Tuning a nanobody against the Cro regulator of Arsenophonus

Our target is Cro, a DNA-binding transcriptional regulator from Arsenophonus, and the sequence we use may be just one domain of it.

The target sequence is: MYKSYVIKYFNSAAALARTLNINRASISTWNEIIPEKRALQIERITAGALTYDPALYIKSPFTQNKSSKTEYCNKETNIGLAKCENF

The binder is a nanobody of 126 residues, which starts as: QVQLQESGGGLVQAGGSLRLSCAASGNIANINAEGWYRQAPGKERELVASINNGGFTIYADSVKGRFTISRDNAKNTVYLQMNSLKPEDTAVYYCAALALEFGSGGSPRLRAYNYWGQGTQVTVSS

Here is the predicted structure of the unmutated complex.
């Protein structure tokens, strides 16, 4: 999912940040291919008008997790929960 | 709340044209985008076309060049002009709206609500 396309759909980075319940500064740090978790969230919010394309997020074999655990934490949600996934 | 009223569906021969309409009423000030989705029997619902409140449009690849989405802001109505219809365009077509609304209690954060019409049947015969 491309950053410029998503910002165009929501009219601004500020409106996108409010919709995702994140700081606008977080969006400024995104590459043109947005974070995978945000792409999935945006697909759900837009009822598939913007689609998640897994081909954009193909990982190299070297970056595949060879240890049994990685931790990802989501700090900003509408329900105020910080969640860690794949610990 | 947003209410969506679809019209313009029906039976048409292949190569023909139809125009779908979706009139929005209720709390329409917060609509960010409107669109058309379709669902054929035994298939998942898919986006056909979307238009946001700034006029930005999205089309499914299967309909590009044949379908045009537009909006009449004076009538709060979104149109889908469907040209060069094919049998594979046969489906129930749904109007949908994405509203971005502040929650109660004055939060600066937006919540997203998807509203759906009842659907209108489009049948394209060979």
């Amino acid at each position: 999912m491309y950053k410029s396309y998503v910002i165009k759909y929501f009219n601004s980075a500020a409106a996108l940040a409010r919709t995702l319940n994140i700081n606008r500064a977080s969006i400024s740090t995104w590459n043109e291919i947005i974070p995978e978790k945000r792409a999935l969230q945006i697909e759900r919010i837009t009822a598939g008008a913007l689609t998640y394309d897994p081909a954009l997020y193909i990982k190299s074999p070297f970056t595949q997790n060879k240890s049994s655990k990685t931790e990802y934490c989501n700090k900003e949600t509408n329900i105020g929960l910080a969640k860690c996934e794949n610990f | 709340q947003v209410q969506l009223q679809e019209s313009g569906g029906g039976l048409v021969q292949a190569g023909g044209s139809l125009r779908l309409s979706c009139a929005a009423s209720g709390n329409i000030a917060n609509i960010n985008a409107e669109g058309w989705y379709r669902q054929a029997p035994g298939k998942e619902r898919e986006l056909v076309a979307s238009i946001n409140n700034g006029g930005f449009t999205i089309y499914a690849d299967s309909v590009k060049g044949r379908f045009t989405i537009s909006r009449d802001n004076a009538k709060n109505t979104v149109y889908l002009q469907m040209n060069s219809l094919k049998p594979e365009d046969t489906a129930v077509y749904y109007c949908a709206a994405l509203a971005l609304e502040f929650g109660s209690g004055g939060s600066p954060r937006l919540r997203a609500y998807n509203y759906w019409g009842q659907g209108t049947q489009v049948t394209v015969s060979s």

The site takes in the target's helical residues Tyr5, Lys8, Tyr9, Phe10, Ala15, Ala17, Arg18, Thr19 and Arg44 to Thr46, along with loop residues Asn11, Asn21 to Asn23 and Ala47 to Leu50. All three of the nanobody's binding loops, CDR1, CDR2 and CDR3, reach it, as does part of the framework. Numbering runs straight along each chain and follows no antibody scheme.

Every structure here is a prediction, and every statement about binding is inferred from those structures, with nothing measured. Each step makes one mutation in the binder and compares the result with the current lead, the best design up to that point.

We begin in CDR2 with Ser50Glu. The serine only grazes the target's Tyr9 and Ala49. Predicted binding is far weaker, and the starting design remains the lead. The variant has no reliable docked arrangement, so we cannot read its contacts, but a longer, charged side chain probably fits poorly beside these largely nonpolar neighbors.

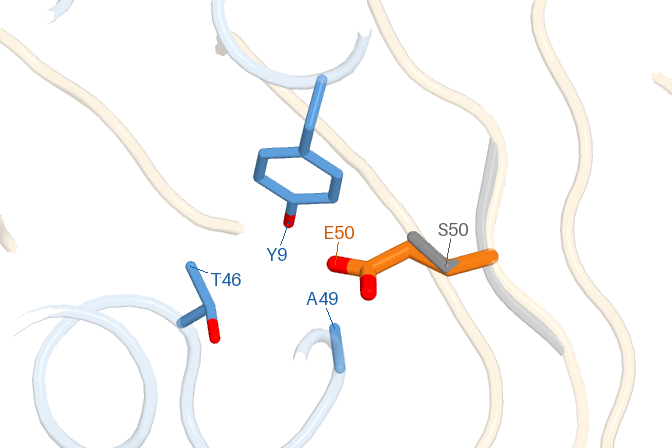
Ser50Glu laid onto the earlier pose near target Tyr9, Thr46 and Ala49, with the old side chain gray, the new one orange and target residues blue. Dashes in these pictures mark polar contacts in a single prediction; the description keeps to bonds found in a majority of the models.

Next comes Arg109Tyr, in CDR3. The arginine lies against the target's Asn21 and hydrogen bonds to it. This mutation is predicted to be helpful, and it joins the current lead. The tyrosine gives up the hydrogen bond but rests against both Asn21 and Arg18 of the target. A flat ring is likely a better neighbor for that arginine than another positive charge.

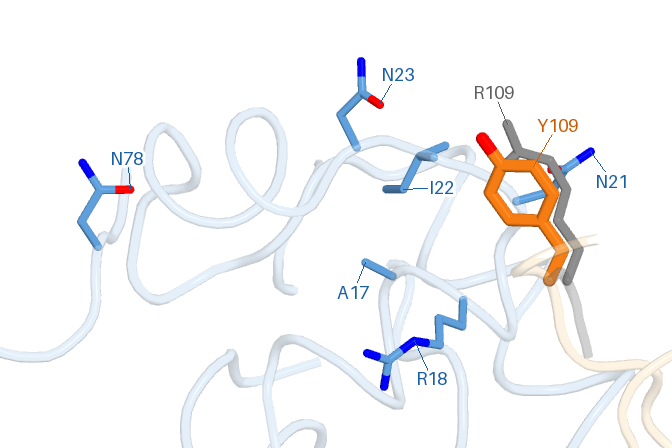
Arg109Tyr beside target residues including Arg18 and Asn21.

Next door we try Pro108Asp, where the proline just brushes the target's Arg18. Predicted binding is essentially unchanged, so proline stays. The aspartate is equally remote and forms no salt bridge, while the binder's Tyr109 loses its contact with Arg18. An opposite charge nearby seems to offer little unless the two groups actually meet.

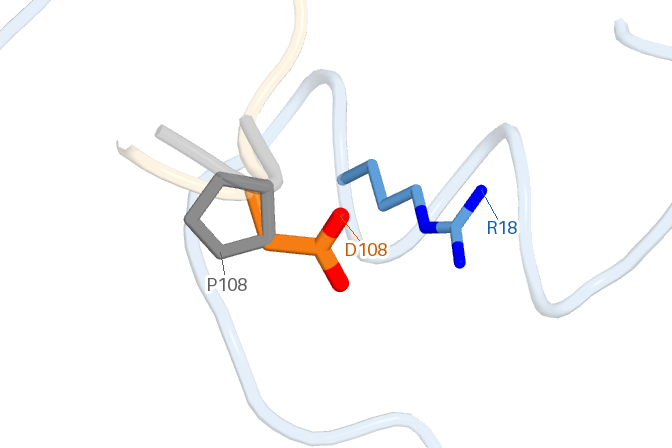
Pro108Asp near target Arg18, with the old binder laid onto the new pose.

Moving to CDR1, we make Asn32Glu. In the current lead, this asparagine hydrogen bonds to the target's Asn11 and to the backbone of its Tyr9. The mutation is computed to be strongly unfavorable and is dropped. Glutamate makes only glancing contact with the target's Phe10 and Asn11. The binder's Leu98 gains contact with target Ile45, but its Leu100 leaves Phe10, and its Tyr109 and Leu110 lose interactions with Arg18. Glutamate has no side-chain hydrogen to donate to a backbone carbonyl, which may be where the trouble starts.

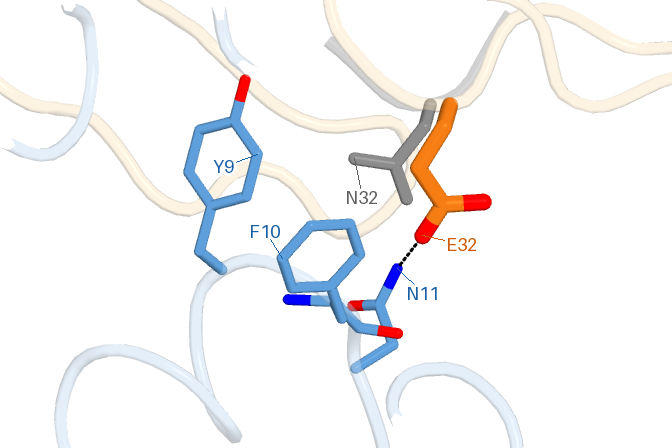
Asn32Glu beside target Tyr9, Phe10 and Asn11.

In CDR2, Ile58Leu changes a residue that sits against the target's Tyr5 and Tyr9. It is predicted to be harmless, without a clear gain, and we keep isoleucine. Leucine holds on to Tyr9 and trades Tyr5 for the target's Leu50, while the binder's Tyr109 picks up a hydrogen bond to target Asn21. Either hydrophobic shape appears to serve this patch.

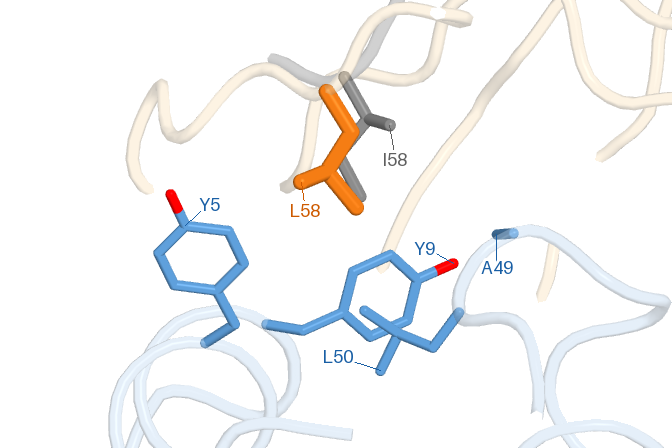
Ile58Leu among target Tyr5, Tyr9, Ala49 and Leu50.

Now take Ala33Ile, in CDR1, where the alanine's methyl group touches the target's Tyr9. The variant is predicted to bind much more weakly, and alanine is retained. No dependable complex emerges. The likely reason is space: where a methyl already reaches the tyrosine, a branched side chain may hold the two proteins apart.

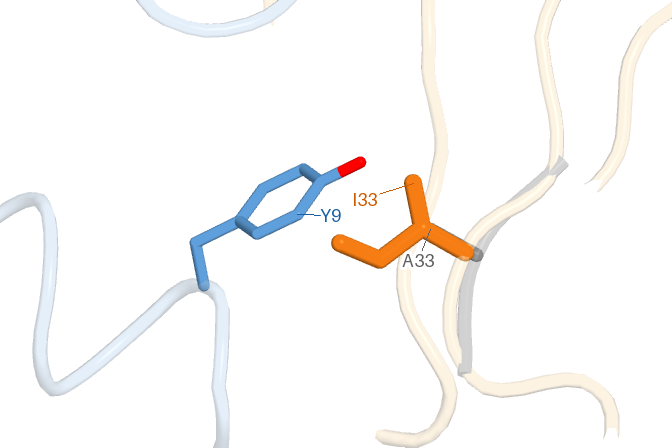
Ala33Ile laid onto the earlier pose, next to target Tyr9.

The next step is Asn52Asp. This CDR2 asparagine hydrogen bonds to the backbone of the target's Lys8 and Tyr9, and also to its Asn11. Predicted binding is sharply reduced, so the lead stands. The model cannot place this variant with confidence. Aspartate has nearly the same shape as asparagine, which suggests that the cost comes from replacing a hydrogen bond donor with a negative charge facing backbone oxygens.

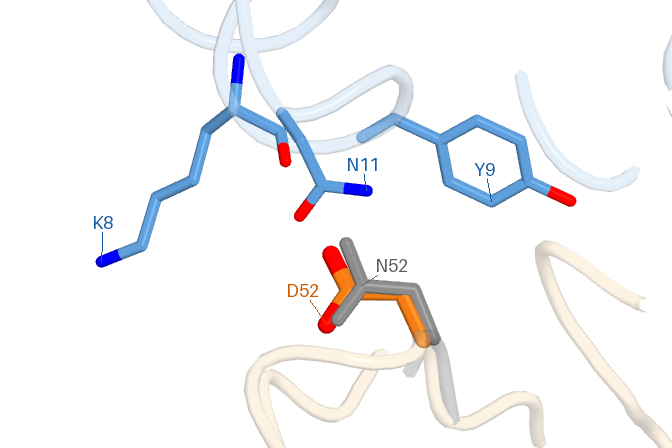
Asn52Asp laid onto the earlier pose, by target Lys8, Tyr9 and Asn11.

We return to CDR3 for Tyr109Phe, removing the hydroxyl from the ring that leans on the target's Arg18 and Asn21. Predicted binding is about the same, and tyrosine stays in the lead. Phenylalanine touches the same residues, so the ring itself seems to do the work.

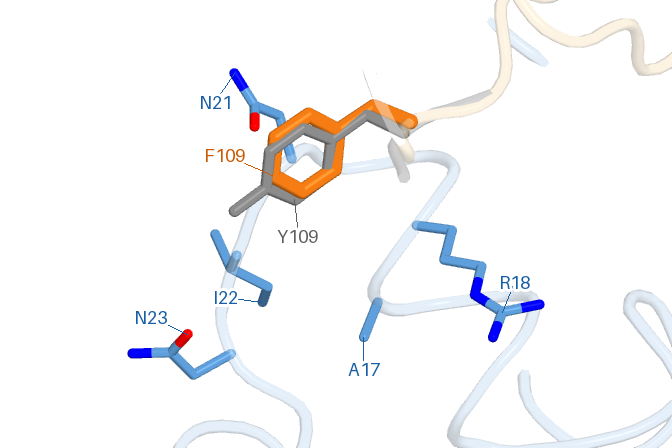
Tyr109Phe beside target residues including Arg18 and Asn21.

Then comes Asn32His, at the CDR1 position that hydrogen bonds to the target's Tyr9 backbone and Asn11. This variant is predicted to bind more tightly and becomes the current lead, carrying Tyr109 with it. Histidine loses the bond to Asn11, keeps the one to the backbone, and settles against the target's Tyr9 and Phe10. Unlike glutamate, it can still donate a hydrogen bond, and its ring probably adds useful packing with these aromatic residues.

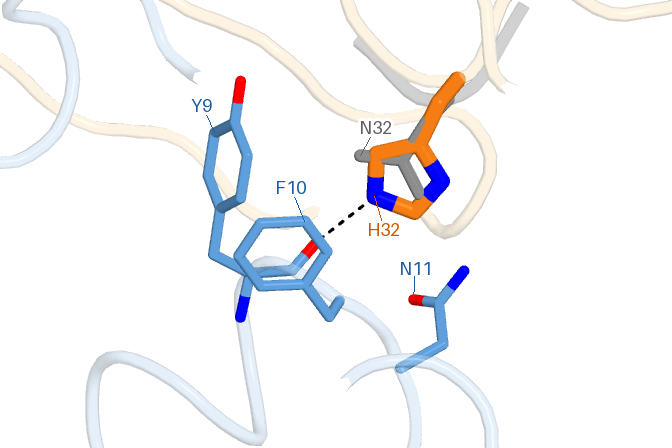
Asn32His beside target Tyr9, Phe10 and Asn11.

With Thr57Asn we change a CDR2 residue that scarcely reaches the target's Tyr5. The mutation is computed to be neutral and is not carried forward. Asparagine makes no lasting contact with the target, so this position apparently contributes little with either residue.

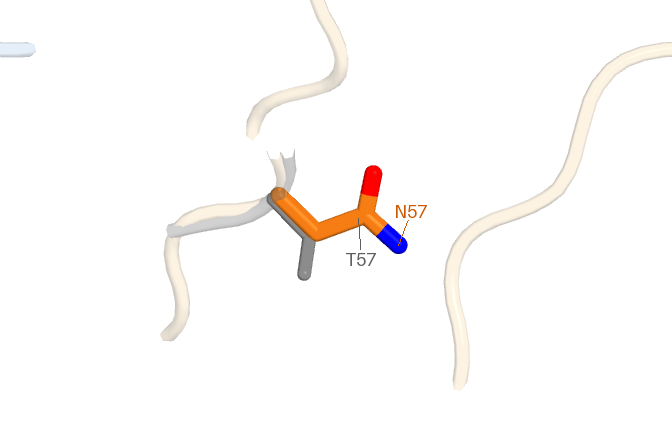
Thr57Asn, with no target residue close enough to be drawn.

Ser50Gly removes the side chain of the CDR2 serine, which in the current lead lightly touches the target's Tyr9. It is predicted to be very harmful, and serine stays. Glycine has no consistent target contact, the binder shifts, and its His32 and Leu98 both lose their packing with Tyr9. The serine's own slight contact hardly explains so large an effect. Since glutamate also fares badly here, a small side chain may be needed to support the binder's shape around Tyr9.

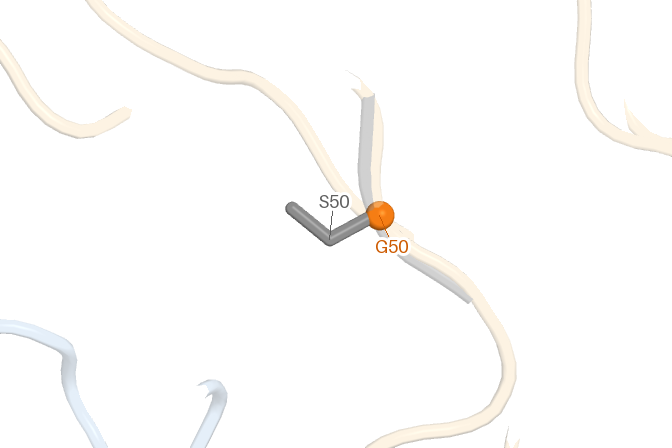
Ser50Gly with the old binder laid onto the new pose and no target residue close enough to be drawn.

In CDR3, Leu100Gln replaces a leucine that rests on the target's Phe10. Predicted binding is weaker, and we keep leucine. Glutamine leaves Phe10 and hydrogen bonds to the target's Thr19. New contacts also appear outside the site: the binder's Arg111 forms a salt bridge with target Glu71, and its Ala112 and Tyr113 meet target Cys73. These additions evidently fail to make up for the lost hydrophobic contact.

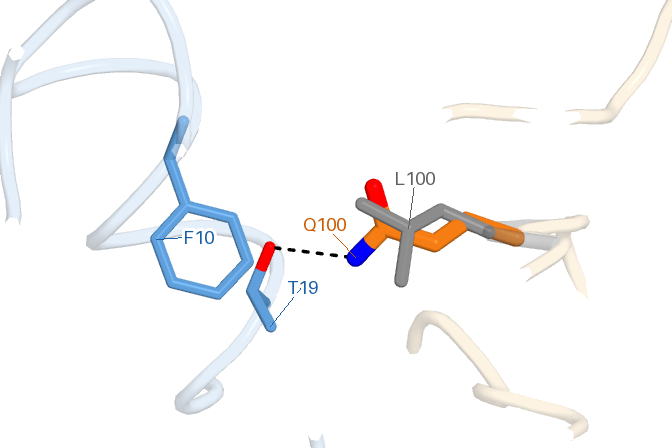
Leu100Gln near target Phe10 and Thr19, with the old binder laid onto the new pose.

Asn52Tyr puts an aromatic ring in place of the CDR2 amide that bonds to the target's Lys8, Tyr9 and Asn11. The result is computed to be highly unfavorable, and the lead is unchanged. No convincing pose is found. Tyrosine is probably too bulky, and like aspartate it cannot reproduce the amide's hydrogen bonding pattern.

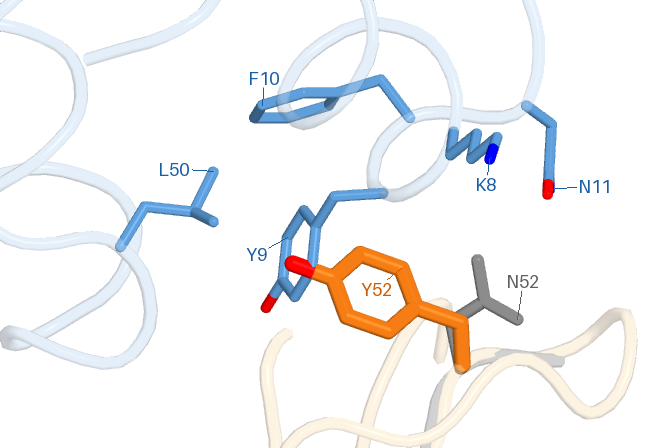
Asn52Tyr laid onto the earlier pose, among target residues including Lys8, Tyr9 and Asn11.

Toward the end of CDR3 we try Asn114Leu. The asparagine hydrogen bonds to the backbone of the target's Ile45. Predicted binding is reduced, so the mutation is set aside. Leucine touches the target's Ala47 instead, and that modest contact probably does not repay the loss of a polar partner for the backbone.

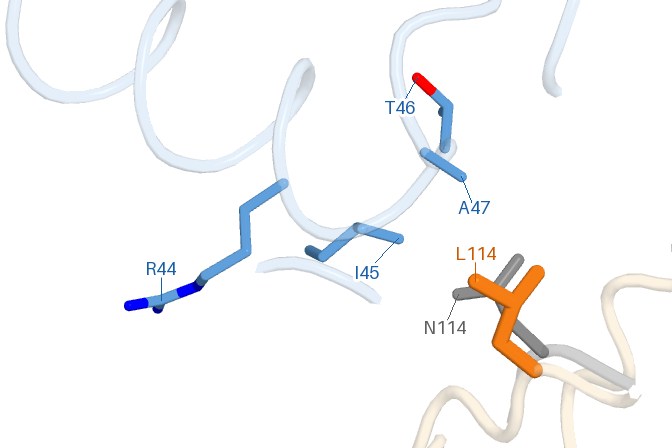
Asn114Leu beside target Arg44, Ile45, Thr46 and Ala47.

Also in CDR3 is Leu110Tyr. The leucine lies along the target's Arg18, and their backbones share a hydrogen bond. Predicted binding is improved, and this mutation enters the current lead alongside His32 and Tyr109. Tyrosine preserves both interactions with Arg18 and extends to the target's Ala15 and Thr19. The broader ring likely helps by covering more of the helix without disturbing the backbone bond.

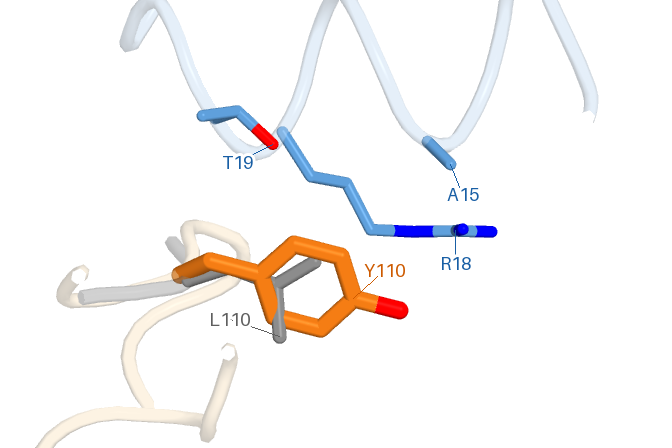
Leu110Tyr beside target Ala15, Arg18 and Thr19.

Phe102Pro changes another CDR3 residue in contact with the target's Arg18. It is predicted to be harmless, though no better, and phenylalanine remains. Proline has no persistent contact with the target. The lost packing seems dispensable, perhaps because the binder's Tyr109 and Tyr110 already attend to that arginine.

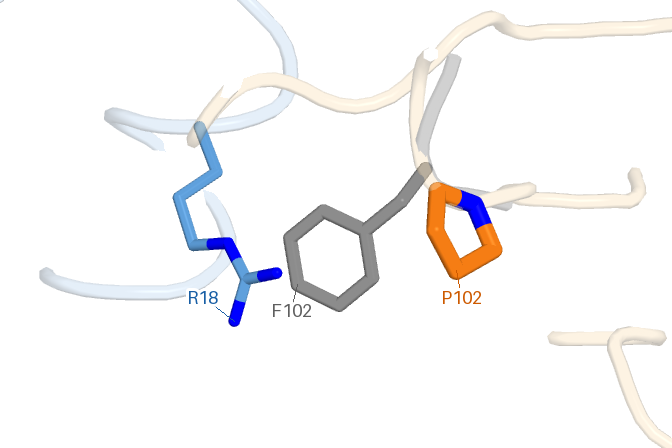
Phe102Pro near target Arg18.

With Tyr109Asp, we swap the ring lying against the target's Arg18 and Asn21 for a short acidic group. Predicted binding is much weaker, and tyrosine is kept. Aspartate touches Asn21 but makes no salt bridge to Arg18. The binder's Phe102 also loses Arg18, and its Tyr110 loses both target Ala15 and the backbone bond to Arg18. Given that tyrosine and phenylalanine both do well here, a ring may help seat this whole stretch of CDR3.

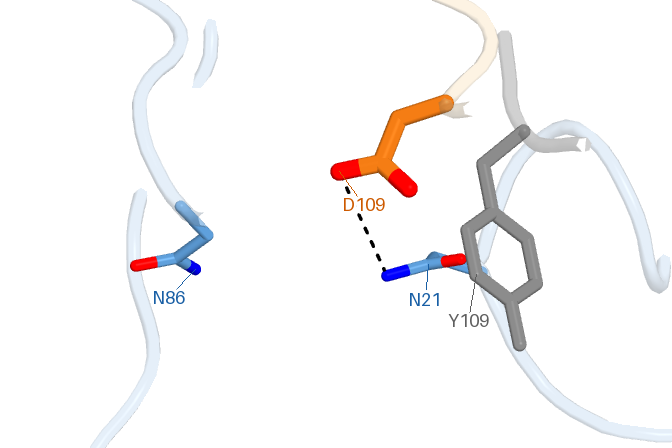
Tyr109Asp near target Asn21 and Asn86, with the old binder laid onto the new pose.

The best design overall therefore carries Asn32His, Arg109Tyr and Leu110Tyr. It is predicted to bind far more tightly than the starting design, and its interface is modelled with confidence.

Its sequence is: QVQLQESGGGLVQAGGSLRLSCAASGNIANIHAEGWYRQAPGKERELVASINNGGFTIYADSVKGRFTISRDNAKNTVYLQMNSLKPEDTAVYYCAALALEFGSGGSPYYRAYNYWGQGTQVTVSS

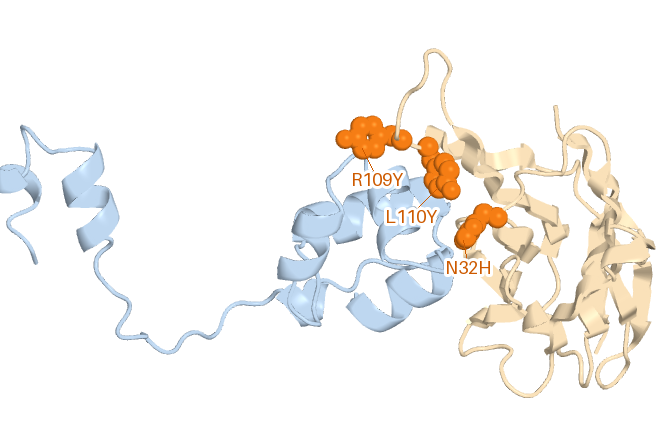
The final complex, with the target pale blue, the binder pale orange and the side chains that differ from the start as orange spheres.

So what does this target want from a binder? Around the target's Tyr9 and Phe10, the predictions favor a close fit and hydrogen bonds to the backbone. For the binder, that means histidine at 32, asparagine at 52, small alanine and serine at 33 and 50, isoleucine or leucine at 58, and leucine at 100. The binder's Asn53, Phe56 and Leu98 also line this region, though they are untested.

At the target's Arg18, the predictions favor aromatic rings: tyrosine or phenylalanine at binder position 109, and tyrosine at 110. Near the target's Ile45 they favor the binder's Asn114 as a backbone partner, beside untested framework contacts from its Tyr37, Leu47 and Trp116. Binder positions 57, 102 and 108 tolerate the mutations tried.

The predictions argue against acidic residues at binder positions 32, 50, 52 and 109, extra bulk at 33 or 52, and glycine at 50. They also argue against making 100 polar or 114 hydrophobic. What they reward is added ring contact that leaves the hydrogen bonds to the target's backbone in place.